Designing a small helical binder against a DUF433 domain

The site on this DUF433 domain-containing protein, from a Chloroflexota bacterium, posed a problem of mixed chemistry. Exposed phenylalanines and leucines lay among threonines, carboxylates and many arginines and lysines, so a binder had to cover nonpolar patches while accommodating the polar groups beside them. All structures here were computer models, and every binding outcome was a prediction drawn from them, not a measurement.

Target sequence: MLVFEKEQVPLHYDKYGAVRVIGSRVTLDTIVSFFEQGESPEEIVDGFPTLRRADVYAIVSYYLKNKTAVRAYLREREKRAKTLRKKVETRSNTRDLKKRLLARQTAK

Starting binder, 81 residues: MSATARAKAEEGLDLLLAILQAVENGKLSADEAEEIWDANPNLSDVLMHSPVFPSSKPDEFVTIRDMLRDAGIIDEDEEEQ

Structure prediction before any mutation:
Amino acid sequence: MLVFEKEQVPLHYDKYGAVRVIGSRVTLDTIVSFFEQGESPEEIVDGFPTLRRADVYAIVSYYLKNKTAVRAYLREREKRAKTLRKKVETRSNTRDLKKRLLARQTAK
Amino acid sequence: MSATARAKAEEGLDLLLAILQAVENGKLSADEAEEIWDANPNLSDVLMHSPVFPSSKPDEFVTIRDMLRDAGIIDEDEEEQ
């Protein structure tokens, strides 16, 4: 006999206010971003090994049912991110820094 | 890796390197760098799962301070004089 019960969405707030997938570090921001760029839940799960297929489908379903609330959440986060990124110059030459970063990680 | 993931990983690497260089040049504190990086999870999530970012510890969270230390910008013992 099949049982039909409400299931909780596999999301939680971290201690800094970001919404993340339970059991993974991947955020709601990332899943929605990929989905809105045209990727299917299957393509999303293939790109992130720590995600479970059922969780990604549940999260996309939740987003589709709660677009207004999720979009408001993401809008505020993007506004903050945009303001913060103004503090950083993205056109600088970072080739030497990249080499140093990779060299130290390889040594470990 | 999808074209979307590749583009985001490259954007994430560009942002990460720009943040680290800003700290090295004295334009940002380590705390400010952490704040900026944490505000861009859709870039950091992709970069940390991408072959573009070499990591010997795939299950471990690498912080912005860890990366500053790995690049030689800060020293773990640099707090008190």
């Amino acid at each position: 006999m099949l049982v039909f019960e409400k299931e909780q969405v596999p999301l939680h707030y971290d201690k800094y206010g970001a919404v993340r997938v339970i059991g993974s570090r991947v955020t709601l921001d990332t899943i929605v971003s990929f989905f809105e760029q045209g990727e299917s839940p299957e393509e999303i799960v293939d790109g992130f090994p720590t995600l479970r297929r059922a969780d990604v489908y549940a999260i996309v379903s939740y987003y589709l049912k709660n677009k207004t609330a999720v979009r408001a959440y993401l809008r505020e986060r993007e506004k903050r991110a945009k303001t913060l990124r103004k503090k950083v110059e993205t056109r600088s030459n970072t080739r030497d820094l990249k080499k140093r970063l990779l060299a130290r990680q390889t040594a470990k | 890796m999808s074209a979307t993931a590749r583009a985001k990983a490259e954007e994430g690497l560009d942002l990460l390197l720009a943040i680290l260089q800003a700290v090295e040049n004295g334009k940002l504190s380590a705390d400010e760098a952490e704040e900026i990086w944490d505000a861009n999870p859709n870039l950091s999530d992709v970069l940390m799962h991408s072959p573009v970012f070499p990591s010997s510890k795939p299950d471990e969270f690498v912080t912005i301070r860890d990366m500053l230390r790995d690049a030689g910008i800060i020293d773990e013992d640099e707090e008190e004089q």

The binder's first two helices lay along the target's long helical stretch, and its third helix crossed the patch around the target's Thr27, Thr30 and Phe34. Each step was made on, and compared with, the working design, the best so far. Below, residues spelled out in full belong to the binder, and three-letter names belong to the target unless marked otherwise.

The first step changed serine 2 to glutamine, glutamine 21 to phenylalanine and phenylalanine 53 to isoleucine, and the design ranked far lower. Serine 2 had hydrogen-bonded to Glu39, glutamine 21 to Ser92 and the Asn93 backbone, and phenylalanine 53 had only grazed Gln105. A phenyl ring cannot replace an amide's hydrogen bonds, but the new complex could not be modelled reliably, so the cause stayed open.

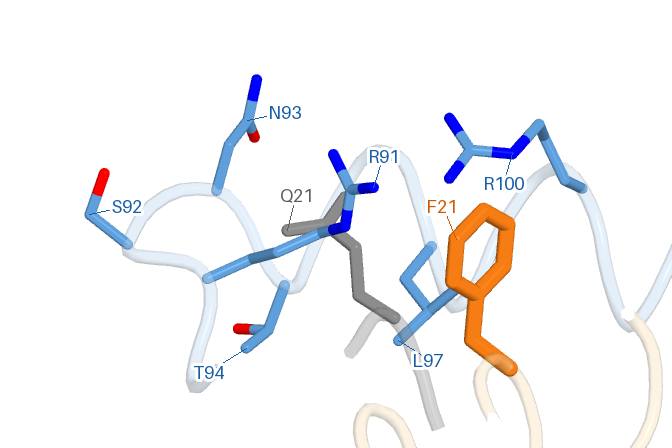
Glutamine 21 to phenylalanine near Ser92, Asn93 and Thr94, with the old side chain gray, the new one orange and target residues blue. Here and below, any dashes link polar atoms that lie close in one sampled model; only those that persist from model to model count as bonds in the text.

Next came lysine 8 to arginine, leucine 15 to tyrosine and leucine 20 to phenylalanine, all in the first helix, for a predicted loss. The lysine had bonded to Ser33 and lain against Phe34, whereas the arginine found no lasting partner. The tyrosine stayed on Arg85, and the phenylalanine settled against Leu101. The binder shifted, perhaps to accommodate the bulkier side chains, and all three edits were dropped.

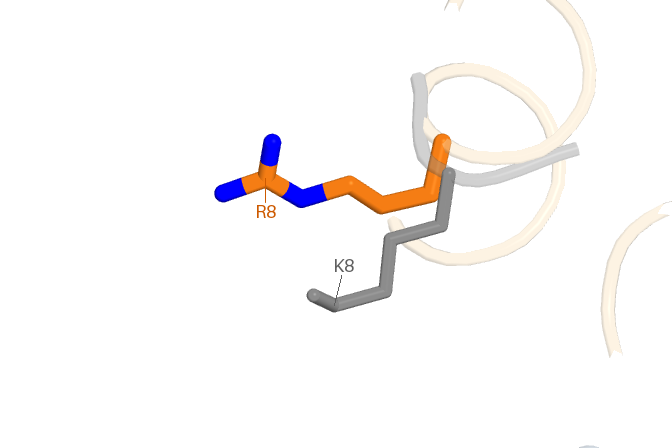
Lysine 8 to arginine, with the old binder laid onto the new pose and no target residue close enough to draw.

With proline 41 to alanine, serine 44 to arginine and histidine 49 to glutamate, all in the third helix, predicted binding was greatly improved. The alanine kept the proline's contacts with Thr27 and Asp29, though not its backbone bond to Thr30. The glutamate retained Phe48 and exchanged Pro49 for Arg25 and Val26, plausibly a good setting for an acid. The arginine, replacing a serine with no regular partner, sat near the like-charged Arg20, which hardly explained a gain. The binder also moved to meet Arg91. No edit could be credited alone, and all three entered the working design.

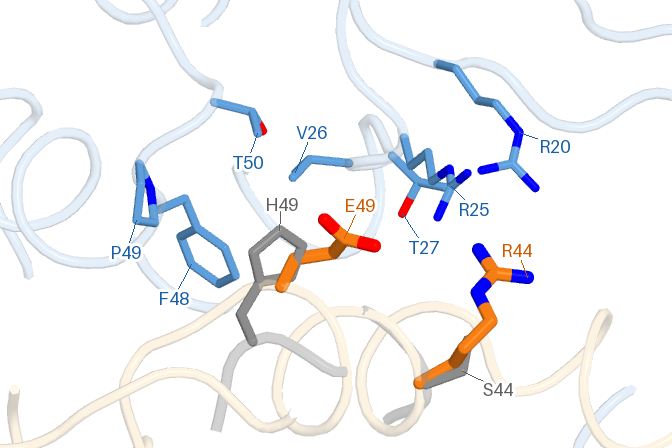
Histidine 49 to glutamate and serine 44 to arginine, with Arg20, Arg25, Val26 and Phe48.

Changing threonine 4 to asparagine, isoleucine 36 to phenylalanine and arginine 65 to proline gave a design inferior by the score. Position 4 loosened its hold on Phe34. In the second helix, the new ring added Ala81 and Arg85 to the isoleucine's partners, Leu84 and Val88, while the binder's Leu15 lost Arg85. The proline removed a positive charge near Arg25, but may have strained the fourth helix.

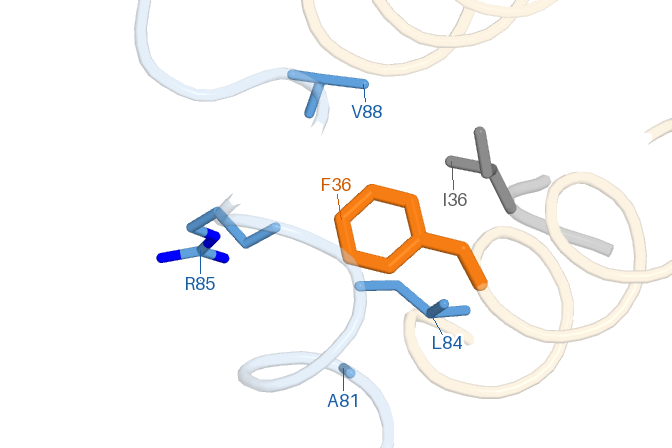
Isoleucine 36 to phenylalanine among Ala81, Leu84, Arg85 and Val88.

Glutamate 35 to arginine, on its own, ranked lower. This second-helix glutamate had formed a salt bridge with Arg80, and the arginine merely brushed Leu84. Salt bridges appeared elsewhere, to Arg25 and Arg100, but apparently did not make up for reversing the charge beside a basic helix.

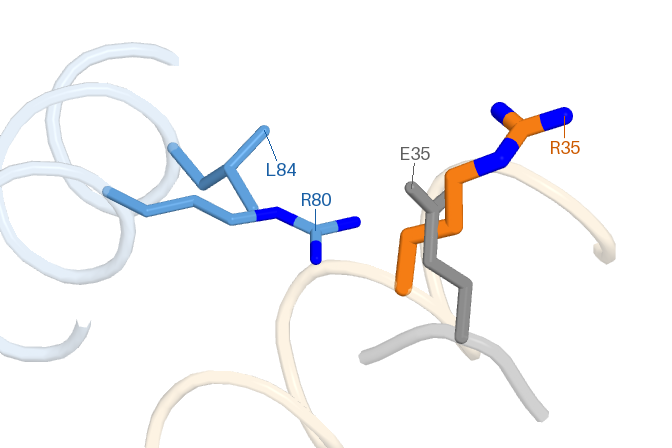
Glutamate 35 to arginine beside Arg80 and Leu84.

The following step combined leucine 28 to tyrosine, glutamate 35 to arginine and arginine 44 to alanine, and the predicted loss was large. In the loop after the first helix, the tyrosine left Arg91 for Val88 and a hydrogen bond to the Lys87 backbone. Arginine 35 touched Tyr16 but faced the positive charge of Arg80. The alanine removed the like-charge pairing with Arg20, yet any benefit was hidden in a shifted pose that again lacked the salt bridge at position 35.

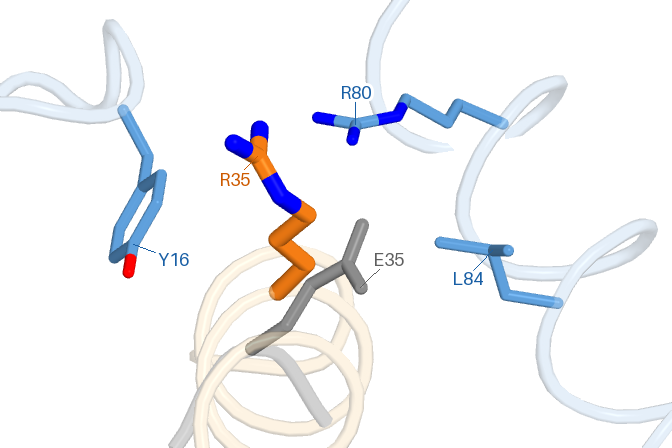
Glutamate 35 to arginine with Tyr16, Arg80 and Leu84.

When isoleucine 36 to phenylalanine was tested alone, predicted binding was sharply reduced. The ring again spread across Ala81, Leu84, Arg85 and Val88, but the binder moved and its Leu15 once more came off Arg85. The likely reading was that isoleucine already filled the space between the helices, and that a larger group gained contacts by displacing its neighbours.

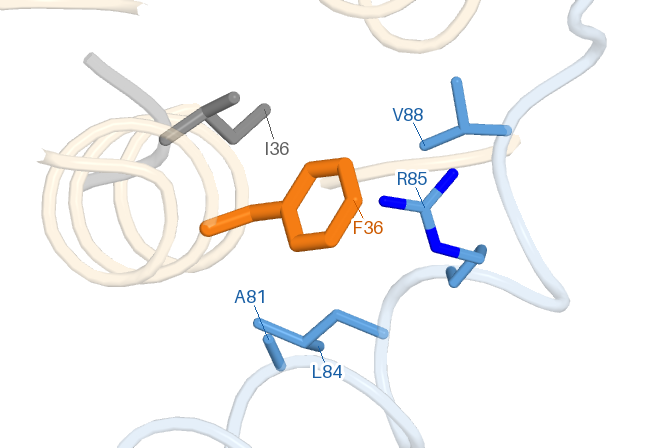
Isoleucine 36 to phenylalanine as a single edit, against Ala81, Leu84, Arg85 and Val88.

Leucine 15 to lysine, proline 51 to leucine and arginine 65 to methionine together ranked much lower. Leucine 15 had rested against Arg85, and the lysine, carrying the same charge as that residue, made no consistent contact. In the loop after the third helix, leucine 51 kept Pro49 and added a main-chain hydrogen bond to Gly47. The methionine had no stable partner. Position 15 was a reasonable suspect, though it was not isolated.

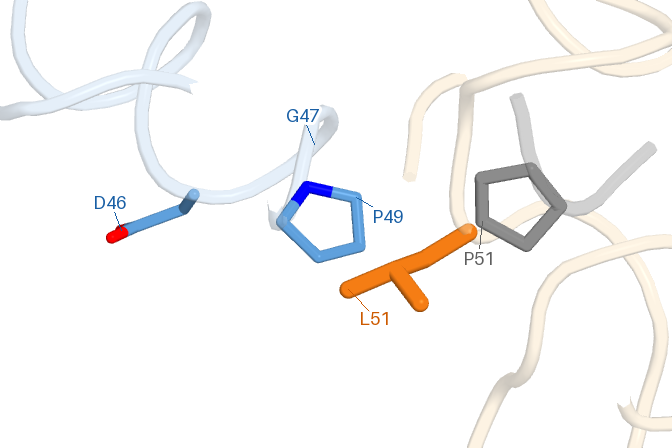
Proline 51 to leucine near Asp46, Gly47 and Pro49.

Glutamate 32 to leucine brought a predicted loss. The glutamate, in the second helix, had been paired with Arg91, whereas the leucine leaned on Lys87, and nearby binder residues also let go of Arg91. A nonpolar contact seemed a poor trade for an ion pair on this basic surface.

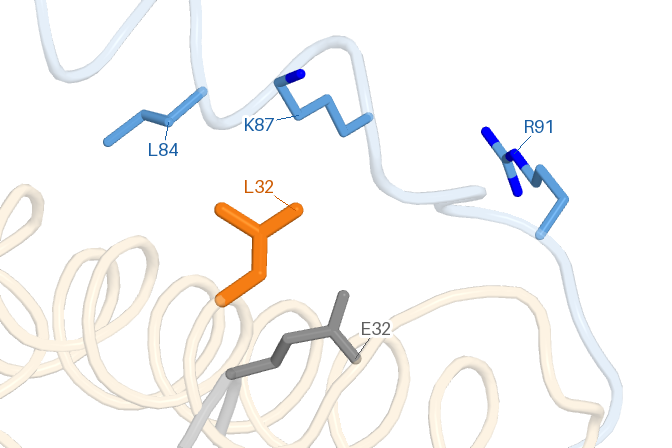
Glutamate 32 to leucine with Leu84, Lys87 and Arg91.

The design carrying asparagine 40 to isoleucine was inferior by the score. From the loop between the second and third helices, the asparagine had touched Ala81 and hydrogen-bonded to Arg85. Isoleucine still lay against Arg85 but could not accept a hydrogen bond from it, which probably mattered more than the new salt bridge between that arginine and the binder's Glu11.

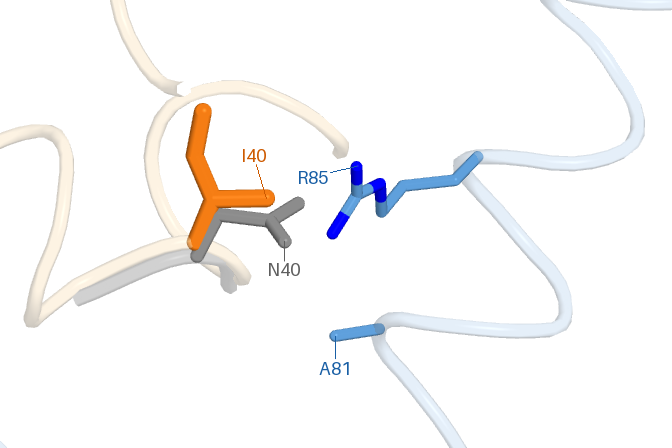
Asparagine 40 to isoleucine beside Ala81 and Arg85.

Glutamine 21 to aspartate, asparagine 40 to leucine and asparagine 42 to threonine came next, and predicted binding was greatly reduced. The aspartate traded a hydrogen bond to the Thr94 backbone for one to the Asn93 backbone and gained a salt bridge with Arg100. The threonine bonded to Thr30 but no longer to Ser33. Leucine 40, like isoleucine before it, gave up the hydrogen bond to Arg85, which may have accounted for part of the loss.

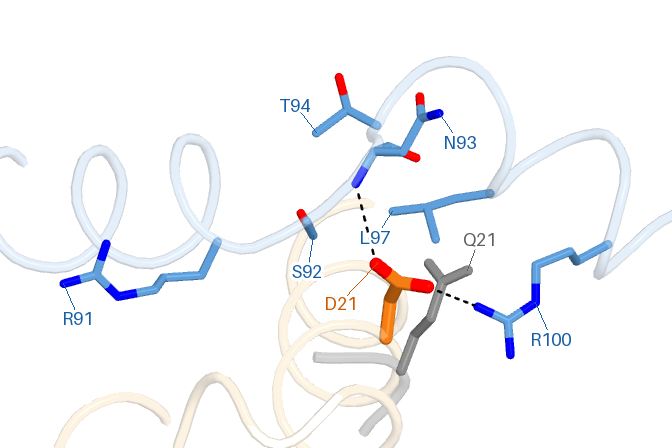
Glutamine 21 to aspartate among Ser92, Asn93, Thr94, Leu97 and Arg100.

Alanine 41 to lysine produced a large predicted loss. The alanine had nestled against Thr27 and Asp29. Rather than pairing with Asp29, the lysine reached to Ala18 and put its charge near Arg77, while the binder's Asn42 lost Ser33 and its Asp45 lost Val26. Both length and charge looked unsuitable here.

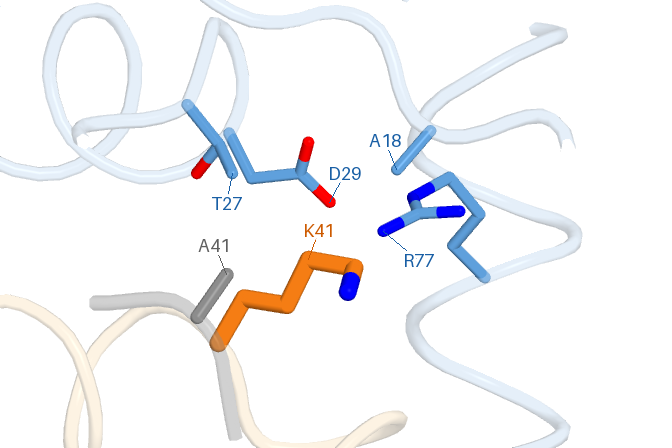
Alanine 41 to lysine with Ala18, Thr27, Asp29 and Arg77.

A step with glutamate 35 to glutamine, isoleucine 36 to aspartate and arginine 44 to glutamine ranked far lower. Glutamine 35 turned to Tyr16, forfeiting the Arg80 salt bridge, and glutamine 44 only skimmed Arg20. The aspartate kept Leu84 but lost Val88, as did the binder's Ile19 when the pose changed. Placing a carboxylate on this nonpolar patch was probably costly, on top of the missing ion pair.

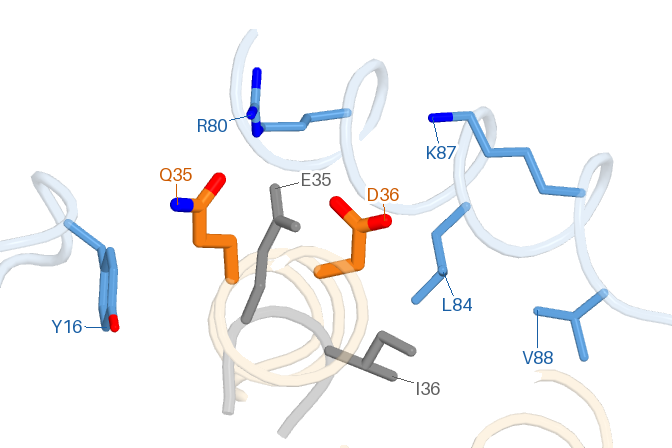
Isoleucine 36 to aspartate and glutamate 35 to glutamine, with Tyr16, Arg80, Leu84 and Val88.

For asparagine 42 to valine, the result was a predicted gain. The asparagine, early in the third helix, had hydrogen-bonded to Thr30 and Ser33, and the valine instead fitted against Asp29 and Ser33. The binder's Val46 picked up Phe48, and its Leu17 and Gln21 closed onto Thr94. A compact nonpolar group apparently seated the helix better than the hydrogen bonds had. Several contacts with Arg91 vanished here too, so their loss alone was unlikely to explain the earlier setbacks. The valine was carried into the working design.

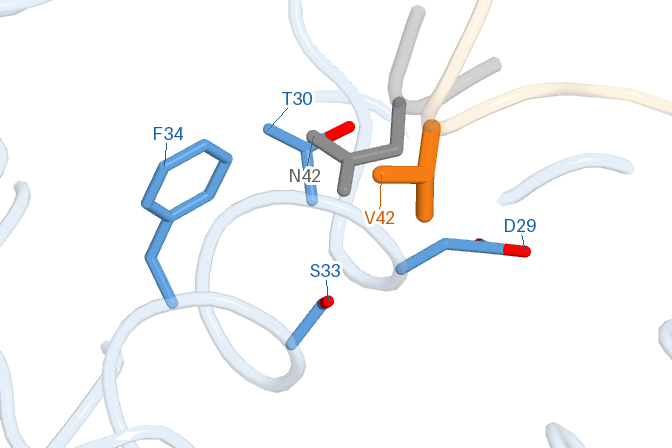
Asparagine 42 to valine among Asp29, Thr30, Ser33 and Phe34.

Methionine 1 to histidine, aspartate 45 to leucine and glutamate 49 to tyrosine made a design far inferior by the score. Position 1 had no settled contact either way. Aspartate 45 had touched Val26 and hydrogen-bonded to Thr30 and to both the backbone and side chain of Thr27, whereas the leucine ended up on Phe34. The tyrosine lost Arg25, Val26 and Phe48, and the displaced binder's amino terminus left Phe34 and Glu39. The two acids had probably held the third helix in register, though their shares could not be separated.

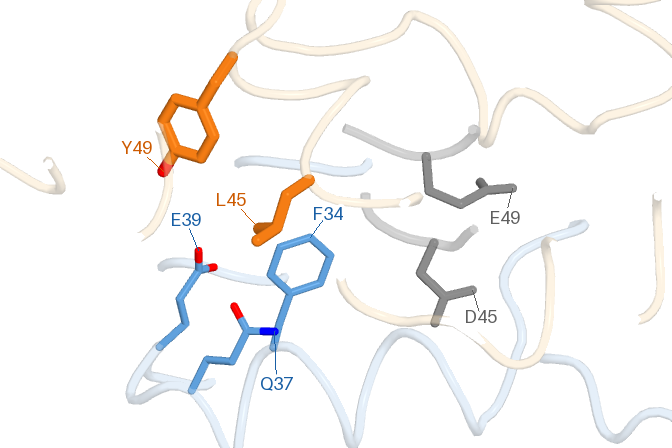
Aspartate 45 to leucine and glutamate 49 to tyrosine, with the old binder laid onto the new pose and Phe34, Gln37 and Glu39 drawn.

Valine 42 to leucine ranked lower. The longer side chain kept Ser33 and moved from Asp29 to Thr30 and Phe34, while the binder's Lys8 lost Phe34 and its Val46 lost Phe48. Being nonpolar was evidently not enough, and the extra reach may have crowded the neighbours.

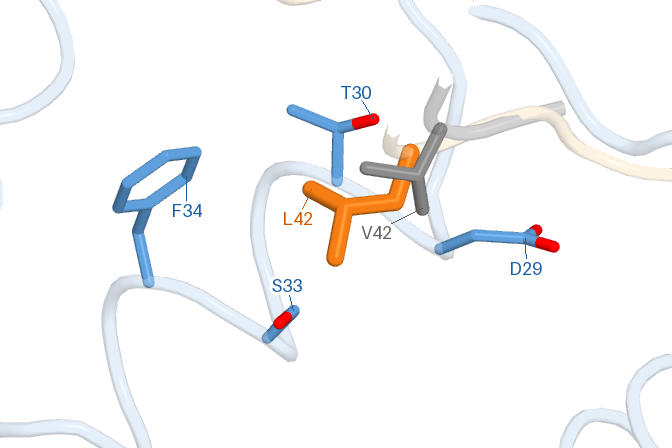
Valine 42 to leucine with Asp29, Thr30, Ser33 and Phe34.

After leucine 17 to tryptophan, predicted binding was essentially unchanged. This first-helix leucine had lain among Thr94, Leu97 and Lys98, and the tryptophan kept no regular contact. The binder shifted and recovered Arg91, including the salt bridge from its Glu32, which may have compensated. The leucine was retained.

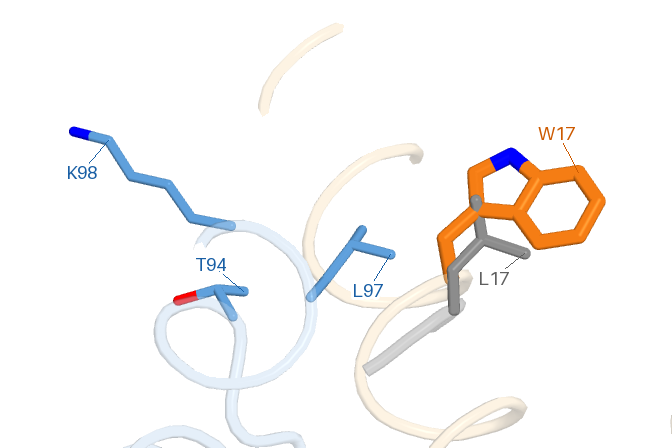
Leucine 17 to tryptophan near Thr94, Leu97 and Lys98.

Serine 55 to glycine ranked about level with the working design. Both residues, in the loop before the fourth helix, only grazed Gln105. New contacts from other binder residues to Leu102 and Arg104 brought no evident benefit, and the serine stayed.

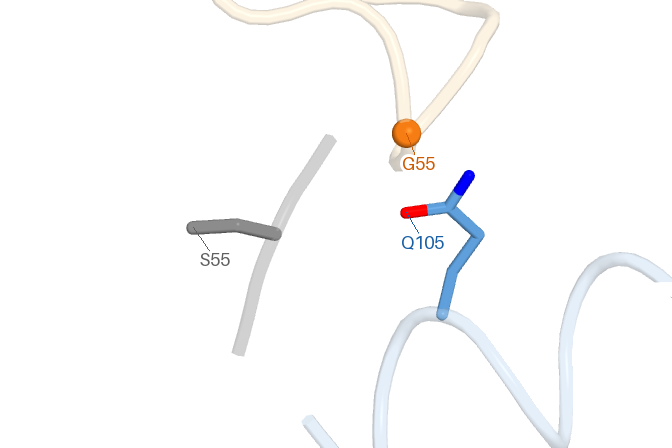
Serine 55 to glycine beside Gln105, with the old binder laid onto the new pose.

Alanine 41 to serine gave neither a clear predicted gain nor a loss, and was not adopted. The serine remained against Thr27 and formed hydrogen bonds with Asp29 and Arg77. These may simply have repaid the cost of taking a hydroxyl out of water. Unlike lysine, a small polar residue seemed to be tolerated.

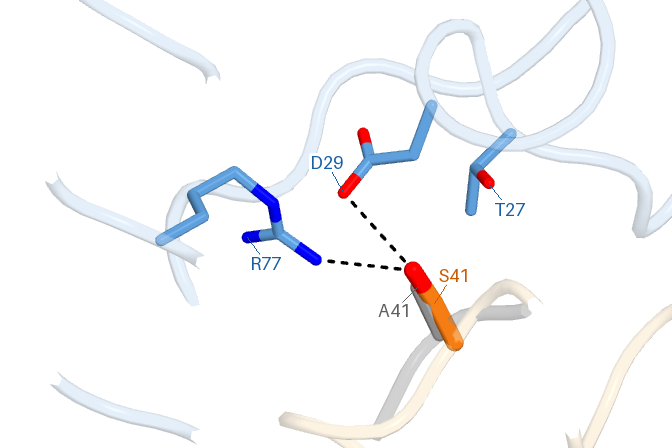
Alanine 41 to serine with Thr27, Asp29 and Arg77.

The best design overall carried proline 41 to alanine, asparagine 42 to valine, serine 44 to arginine and histidine 49 to glutamate, all in the third helix. It ranked far higher than the start, and its interface was predicted with confidence.

Final binder: MSATARAKAEEGLDLLLAILQAVENGKLSADEAEEIWDANAVLRDVLMESPVFPSSKPDEFVTIRDMLRDAGIIDEDEEEQ

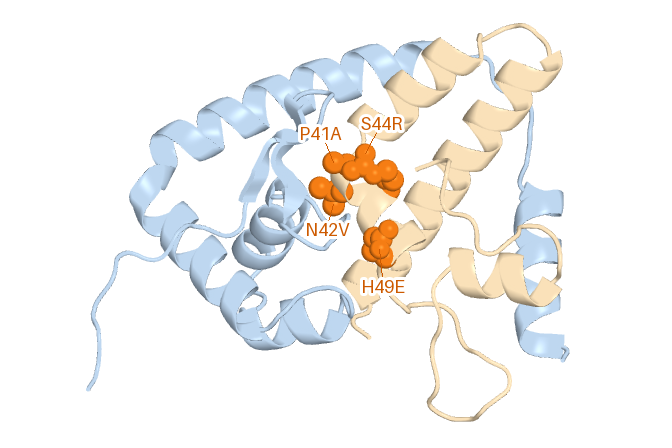
The whole final complex, with the target pale blue, the binder pale orange and the side chains that differ from the start as orange spheres.

The predictions favored a closely fitted third helix, with a small residue, alanine or serine, at binder position 41 and valine at 42 against the target's Asp29 and Ser33. They also favored aspartate 45 bonded to Thr27 and Thr30, and glutamate 49 beside Arg25 and Phe48, although these were only changed in groups. Along the target's basic helix, the preferred arrangement was isoleucine 36 on Leu84 and Val88, flanked by glutamate 35 for Arg80, asparagine 40 for Arg85, glutamate 32 toward Arg91 and, less certainly, leucine 15. Binder positions 17 and 55 were more forgiving. The changes to avoid were extra bulk at 36, 41 or 42, positive charge at 35 or 41, nonpolar replacements at 32 or 40, and probably a charge at 36. In these models, side chains of the right size, with polar partners for the target's arginines, counted for more than added contacts.